Shaping a minibinder against a tetratricopeptide repeat protein

The site on this tetratricopeptide repeat protein mixes two kinds of chemistry. Nonpolar leucine, proline, alanine and methionine side chains lie among charged glutamates and arginines, on helices and adjoining loops. A binder has to cover the greasy parts while leaving nearby charges with either water or a partner.

Target sequence: MDLLEEYRRANFTFESGDPLGASRMLEPIVEAEPGNAAVRLLLARAYFNSAQLNRAEEQLRTLIERDPSDHYAHHVLGRTLERAGRFSEALPHLRLAAAMHRHNDYDEAVRRAEAWVGKNGGRTEYAAEQSGPEQSGPEQSGPE

Starting sequence of the 87-residue minibinder: DDDVDDLVSALFADLAALWDFIDASPFSEEDRPALKAFLRALRELVDSAVAARDGSASPSSFRRSPRIFRRLILRFRRKLARRLRSQ

Here is the predicted structure of the unmutated complex.
Amino acid sequence: MDLLEEYRRANFTFESGDPLGASRMLEPIVEAEPGNAAVRLLLARAYFNSAQLNRAEEQLRTLIERDPSDHYAHHVLGRTLERAGRFSEALPHLRLAAAMHRHNDYDEAVRRAEAWVGKNGGRTEYAAEQSGPEQSGPEQSGPE
Amino acid sequence: DDDVDDLVSALFADLAALWDFIDASPFSEEDRPALKAFLRALRELVDSAVAARDGSASPSSFRRSPRIFRRLILRFRRKLARRLRSQ
């Protein structure tokens, strides 16, 4: 079977609203071409759309490890973490994606996540507003 | 606790240096806030990763976060250099 042809069939399956089926078709393609970022990204989207959030996260972190400037991978990872209820971990990825690339979907995702964190007591005014990188010196003493 | 702590310290030093560089360089009034927003978001991501390492049963999958962040910083430095040359 031609891998390009299989990929196109998986993509058609995904766009036809069967992300679970698409994920099953994409898994062997990713195994055959583990360095193919486009196939891995479609697999991650298929996992996300079929609510396989842990598997989506794994693929997206692999994409980011290989290309840390992949703004779309950061965005989808943020969305994945958000759906898993991990809002504090999601928000930095969503913000990073929005800072890398202007897109209404990215901005909306940031606003939605910020609202959730604010509503649930995350009142984190960025304490690192000033050049936080200069921080730390001392280790963090726990509050007493 | 050893090599990782050194990498984290170097990472924060890199972020501070980039912040100062953006302030000192002749980026446009449109570019400077966008570049700072990126750097602020990256700093938040580093803070989140450090907090997760310290407070959780550490998902083993993220022991390499400092290396990922240093690579992202390297790519960002190249972007800054290109933007300055094209101005």
């Amino acid at each position: 079977m031609d891998l390009l042809e299989e990929y196109r069939r998986a993509n058609f399956t995904f766009e036809s609203g069967d992300p679970l089926g698409a994920s099953r078709m994409l898994e062997p393609i990713v195994e055959a071409e583990p360095g193919n970022a486009a196939v891995r990204l479609l697999l991650a989207r298929a996992y996300f759309n079929s609510a396989q959030l842990n598997r989506a996260e794994e693929q997206l972190r692999t994409l980011i490890e290989r290309d840390p400037s992949d703004h779309y991978a950061h965005h989808v990872l943020g969305r994945t973490l958000e759906r898993a209820g991990r809002f504090s971990e999601a928000l930095p990825h969503l913000r990073l994606a929005a800072a890398m690339h202007r897109h209404n979907d990215y901005d909306e995702a940031v606003r939605r996540a910020e609202a959730w964190v604010g509503k649930n007591g995350g009142r984190t005014e960025y304490a690192a507003e000033q050049s936080g990188p200069e921080q730390s010196g001392p280790e963090q003493s726990g509050p007493e | 606790d050893d090599d990782v702590d050194d990498l984290v310290s170097a990472l924060f030093a890199d972020l501070a240096a980039l912040w100062d560089f953006i302030d000192a360089s002749p980026f446009s009034e449109e570019d400077r806030p966008a570049l700072k927003a990126f750097l602020r978001a990256l700093r938040e991501l580093v803070d989140s990763a450090v907090a997760a390492r310290d407070g959780s049963a550490s998902p083993s999958s993220f022991r390499r976060s400092p290396r990922i962040f240093r690579r992202l910083i390297l790519r960002f430095r190249r972007k800054l250099a290109r933007r300055l040359r094209s101005q």

All structures and outcomes here came from computational prediction, and real binding may differ. Every mutation was made in the binder, on the best design so far, and judged against that design. At the outset, the binder could not be placed on the target with confidence.

A16W+L72M yielded a binder predicted to hold the target more loosely. It put a bulky tryptophan in binder helix 1 and a flexible methionine in helix 4. Neither design had a reliable pose, so contacts could not explain the decline, and the pair was dropped.

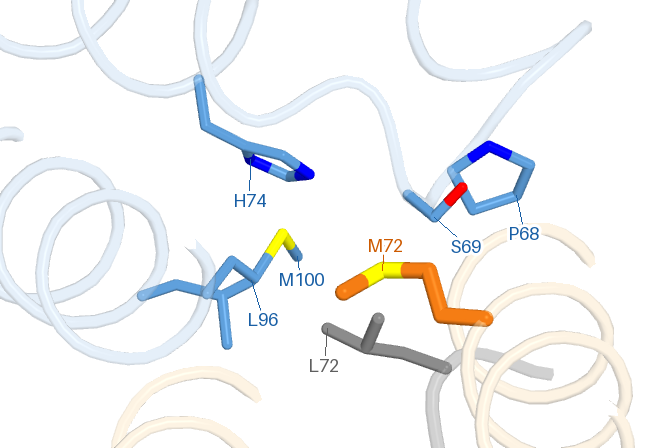
L72M near target P68, L96 and M100, with the old side chain gray, the new one orange and target residues blue. Throughout, dashed lines are the polar contacts of just the one model drawn; the description keeps to bonds found in a majority of the models.

W19T+E44W made the modelled binding worse. It removed an aromatic ring from helix 1 and exchanged a negative charge for one in helix 2. The placement remained uncertain, and the effects of the two mutations could not be separated.

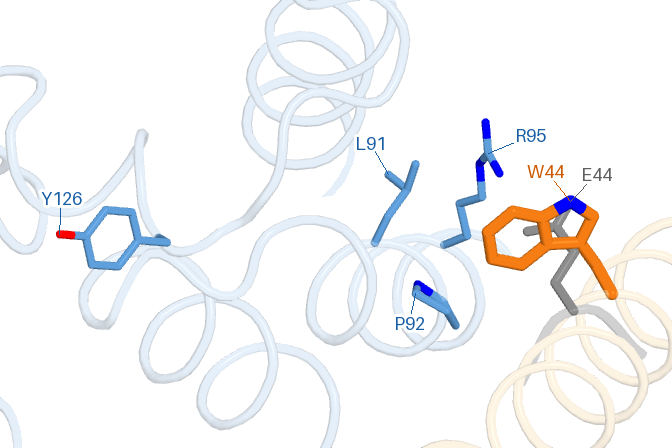
E44W with target L91, P92, R95 and Y126.

With L74Q, predicted binding held steady. A polar amide replaced a leucine in helix 4 without settling the pose, and the mutation was not kept.

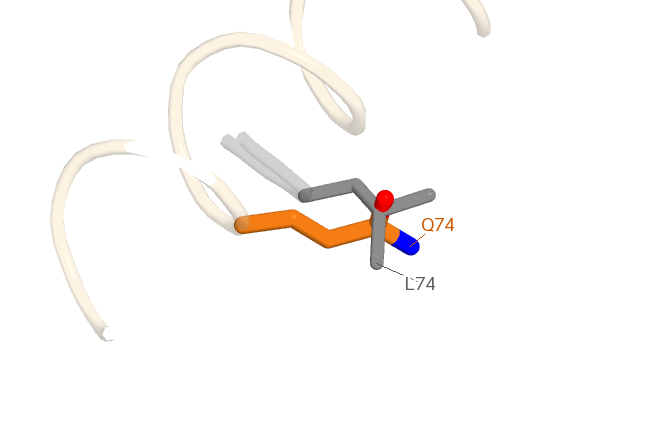
L74Q, with no target residue near enough to draw.

Next came L84H, which also tended to leave computed binding alone. This histidine, near the end of helix 4, brought no dependable contacts to interpret, and the starting design stayed in place.

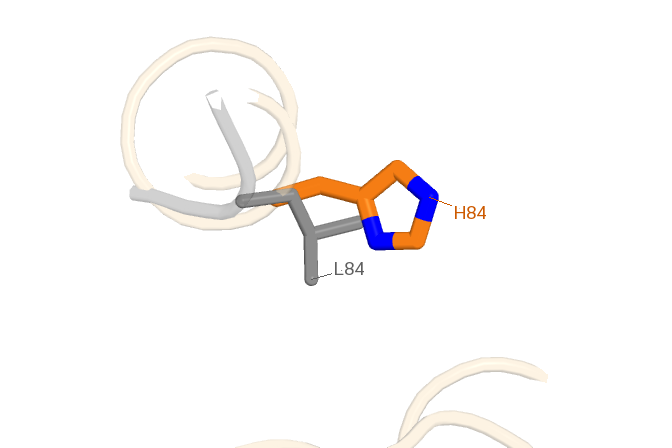
L84H, with the old binder laid onto the new pose and no target residue close enough to show.

R71N probably impaired binding, going by the prediction. Asparagine gave up the reach and positive charge of arginine in helix 4, but with no trustworthy pose the loss could not be traced to a contact. R71 was retained.

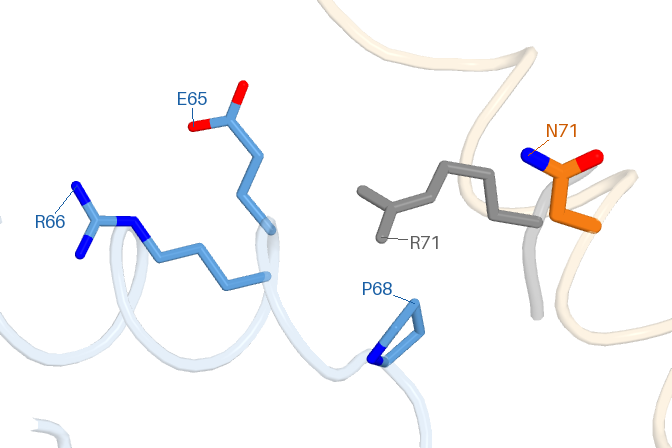
R71N beside target E65, R66 and P68.

Relative to the best design so far, A34Q+R75Y greatly strengthened the predicted association, and a confident pose appeared. Q34 in helix 2 only grazed target R102, while Y75 in helix 4 packed against the loop residue S69. A broad tyrosine ring may have suited that loop better than a mobile, charged arginine, although neither mutation was tried alone. Both were carried forward.

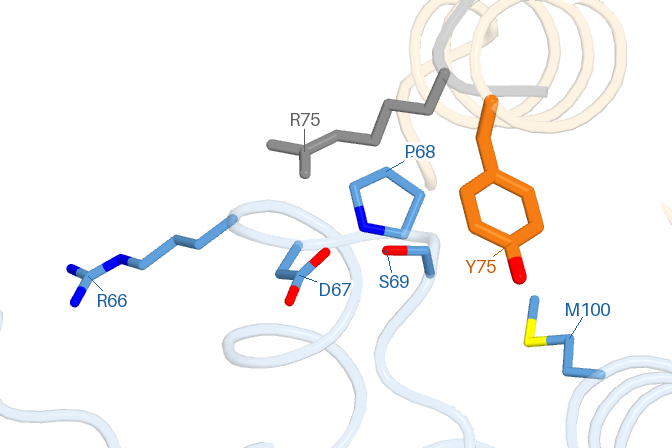
R75Y among target R66, D67, P68, S69 and M100.

F38I gave a much looser binder in the model. The phenylalanine in helix 2 had covered target L96, A99 and M100, whereas isoleucine reached only A99. The pose shifted, and binder L42 picked up a contact with L96. The smaller, branched side chain apparently fitted this nonpolar patch less well than the flat ring, so F38 stayed.

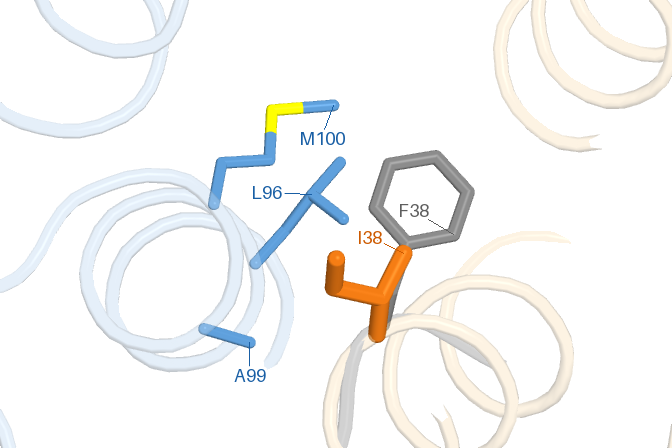
F38I with target L96, A99 and M100, the old binder laid onto the new pose.

S48V made the design bind better, as computed. The serine in helix 2 had made no lasting target contact, but valine packed against target E89. Even a glutamate has nonpolar carbons behind its charged tip, and valine plausibly extended the buried surface over them. V48 joined Q34 and Y75 in the best design so far.

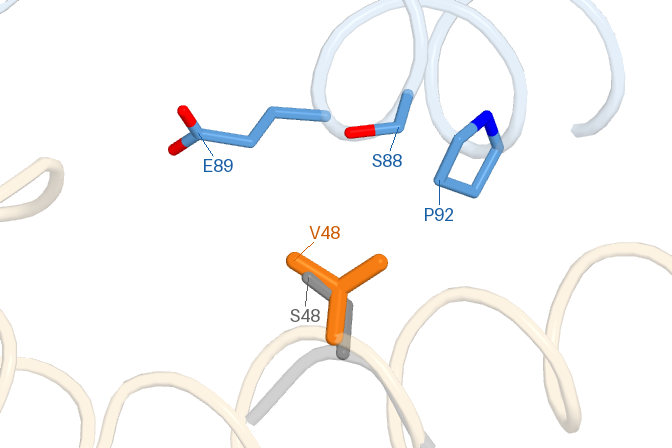
S48V facing target S88, E89 and P92.

When F38I was tried on this updated design, predicted binding deteriorated. This time isoleucine kept all of the ring's partners, L96, A99 and M100, and binder L42 again touched L96. However, binder I68 lost its packing on target P68. Reaching the same residues evidently did not guarantee the same fit across the interface, and the mutation was set aside.

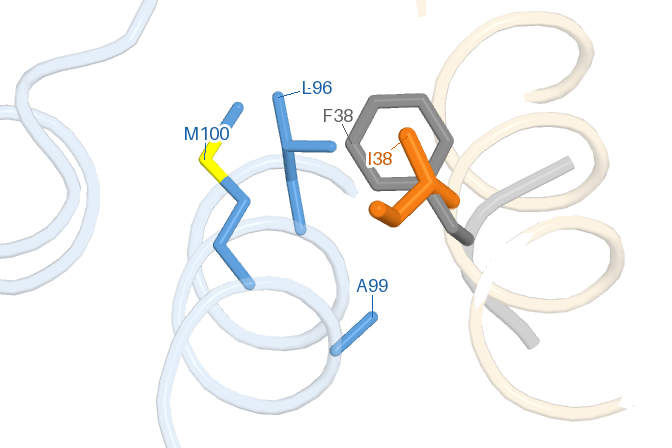
F38I against target L96, A99 and M100.

Consider Q34Y+E44P, which sharply worsened the expected binding and left no reliable pose. Q34 had merely brushed target A99 and R102, while E44 had packed on P92 and R95 and formed a salt bridge with R95. Proline cannot make that charge pair and tends to disrupt a helix, so E44P was the likelier cause, though the tyrosine could not be cleared. Neither was kept.

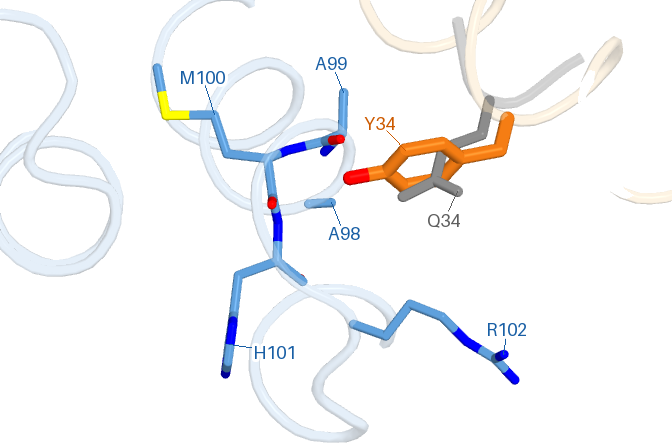
Q34Y near target A99, M100 and R102, the variant laid onto the earlier design's pose.

L72V was predicted to impair binding severely. From helix 4, leucine had touched both target P68 and L96, linking a loop to a helix, and with valine the pose became uncertain. Valine is also nonpolar, but it is shorter and less at home in a helix, which suggested that leucine's particular shape mattered. L72 remained.

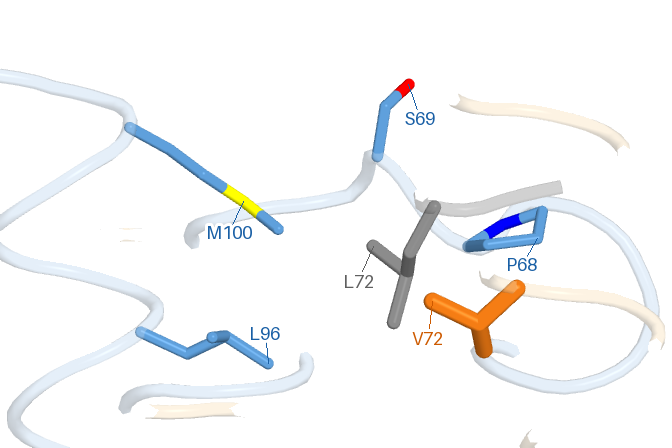
L72V with target P68, S69, L96 and M100.

Compared with the best design so far, L45H greatly weakened the modelled association. Leucine in helix 2 had packed on target P92 and H93. Histidine kept both contacts and added a hydrogen bond to H93, but the pose moved. The new bond probably could not repay the cost of burying a polar ring of a different shape, and the variant was discarded.

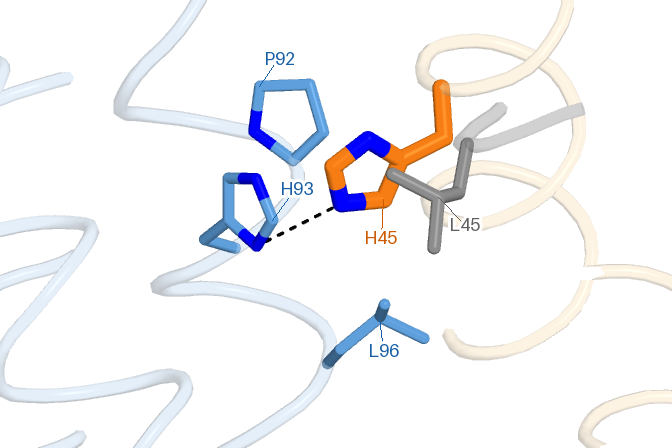
L45H beside target P92, H93 and L96.

Q34F produced a binder about equivalent in predicted strength. Phenylalanine packed on target A99 and R102, which glutamine had only skimmed, and the pose shifted. Fuller contact brought no net benefit, suggesting that this position was a tolerant edge of the interface. Q34 was kept.

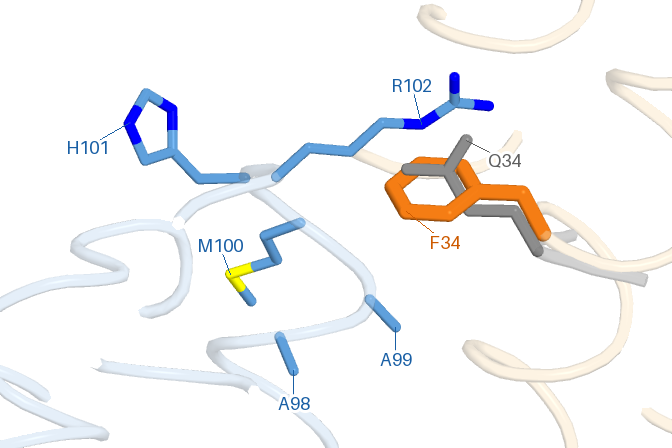
Q34F near target A99, M100 and R102.

I68A made the computed binding far worse. Isoleucine in helix 4 had rested on target E65 and P68, and after its removal the binder could no longer be placed confidently. Alanine's lone methyl group was presumably too small to cover that surface, so I68 stayed.

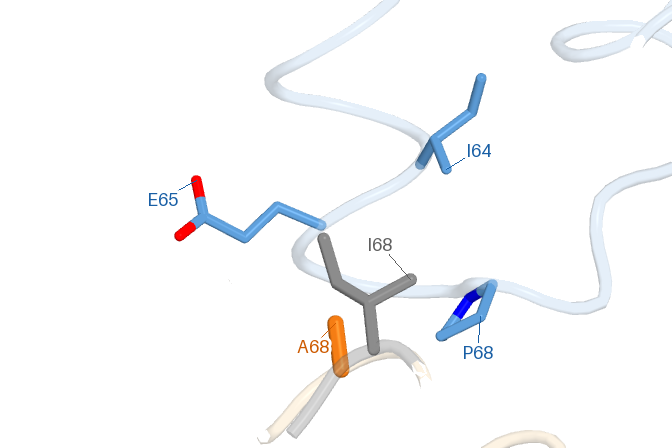
I68A with target I64, E65 and P68.

For Y75I, the takeaway was a decline in predicted binding. Isoleucine still packed on target S69, as tyrosine had, but the pose shifted and binder L72 lost its contact with L96. The ring may therefore have helped seat helix 4 as a whole, and it was retained.

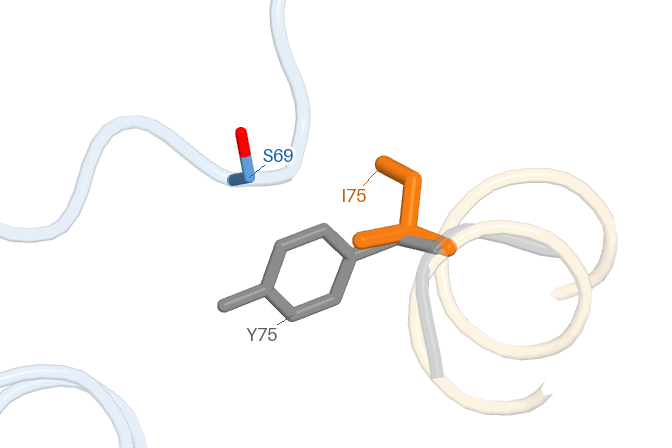
Y75I next to target S69, the old binder laid onto the new pose.

Then came D2G+A17G, which markedly worsened the modelled binding and left the pose uncertain. Neither helix 1 residue had touched the target consistently, so lost contacts did not explain this. Glycine makes a backbone more flexible and may have loosened the binder's fold. The pair was dropped.

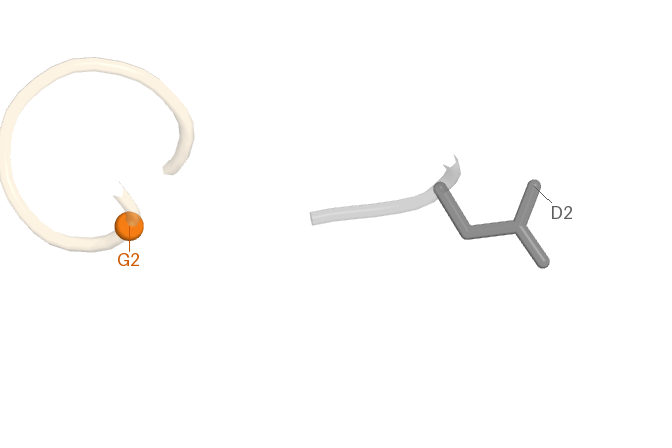
D2G, the variant laid onto the earlier design's pose, with no target residue close enough to draw.

F38I+S56G was expected to impair binding heavily. I38 touched only target A99, losing L96 and M100. Binder L42 once more contacted L96, while E44 lost its packing on R95. Position 56, in a loop, made no stable target contact as serine or glycine. The damage resembled that of F38I alone, although a share from S56G could not be excluded, and neither mutation was adopted.

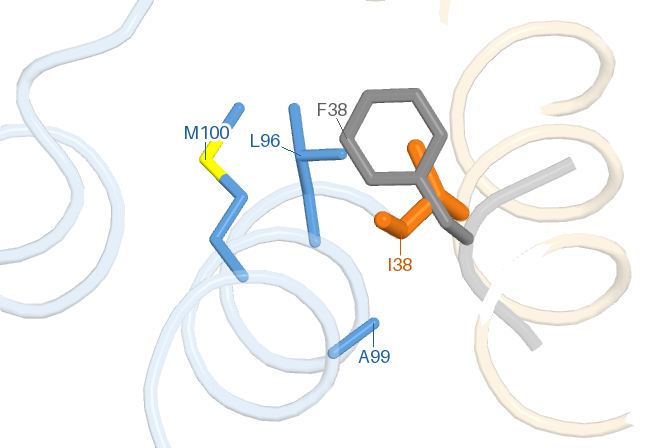
F38I with target L96, A99 and M100.

The best design overall carried A34Q+S48V+R75Y. It had a confident interface and was predicted to bind far better than the start.

Its sequence: DDDVDDLVSALFADLAALWDFIDASPFSEEDRPQLKAFLRALRELVDVAVAARDGSASPSSFRRSPRIFRRLILYFRRKLARRLRSQ

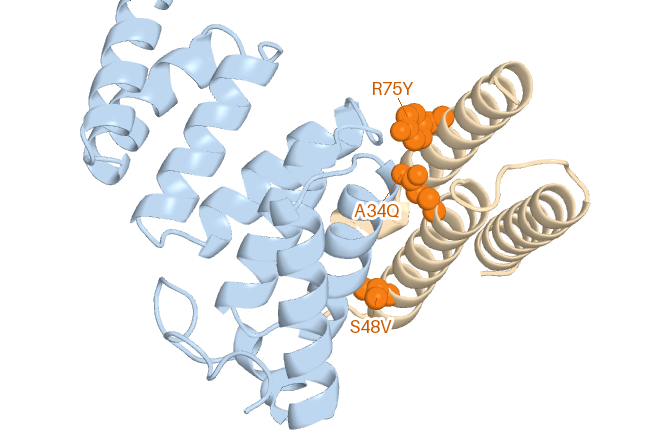
The final complex, with the target pale blue, the binder pale orange and side chains that differ from the start as orange spheres.

For this target, the predictions favored well-fitted nonpolar side chains on binder helices 2 and 4. Helix 2 supplied an aromatic F38 over target L96, A99 and M100, a small A41 against R95 and L96, L45 on P92 and H93, and V48 on E89. Helix 4 supplied I68 on target E65 and P68, L72 between P68 and L96, and the Y75 ring on S69.

Polar contacts completed the modelled interface. Binder E44 paired with target R95, R71 hydrogen-bonded to the backbone of E65 and R66, and K79 to the backbone of A99. These are reasonable to preserve, though none was tested alone once the pose had settled. Position 34 accepted either glutamine or phenylalanine.

The predictions argued against smaller side chains at binder positions 38, 68, 72 and 75, and against trading L45 for histidine, even with a hydrogen bond gained. Less certainly, since the evidence came from paired mutations, they also disfavored introducing proline or glycine into the binder's helices.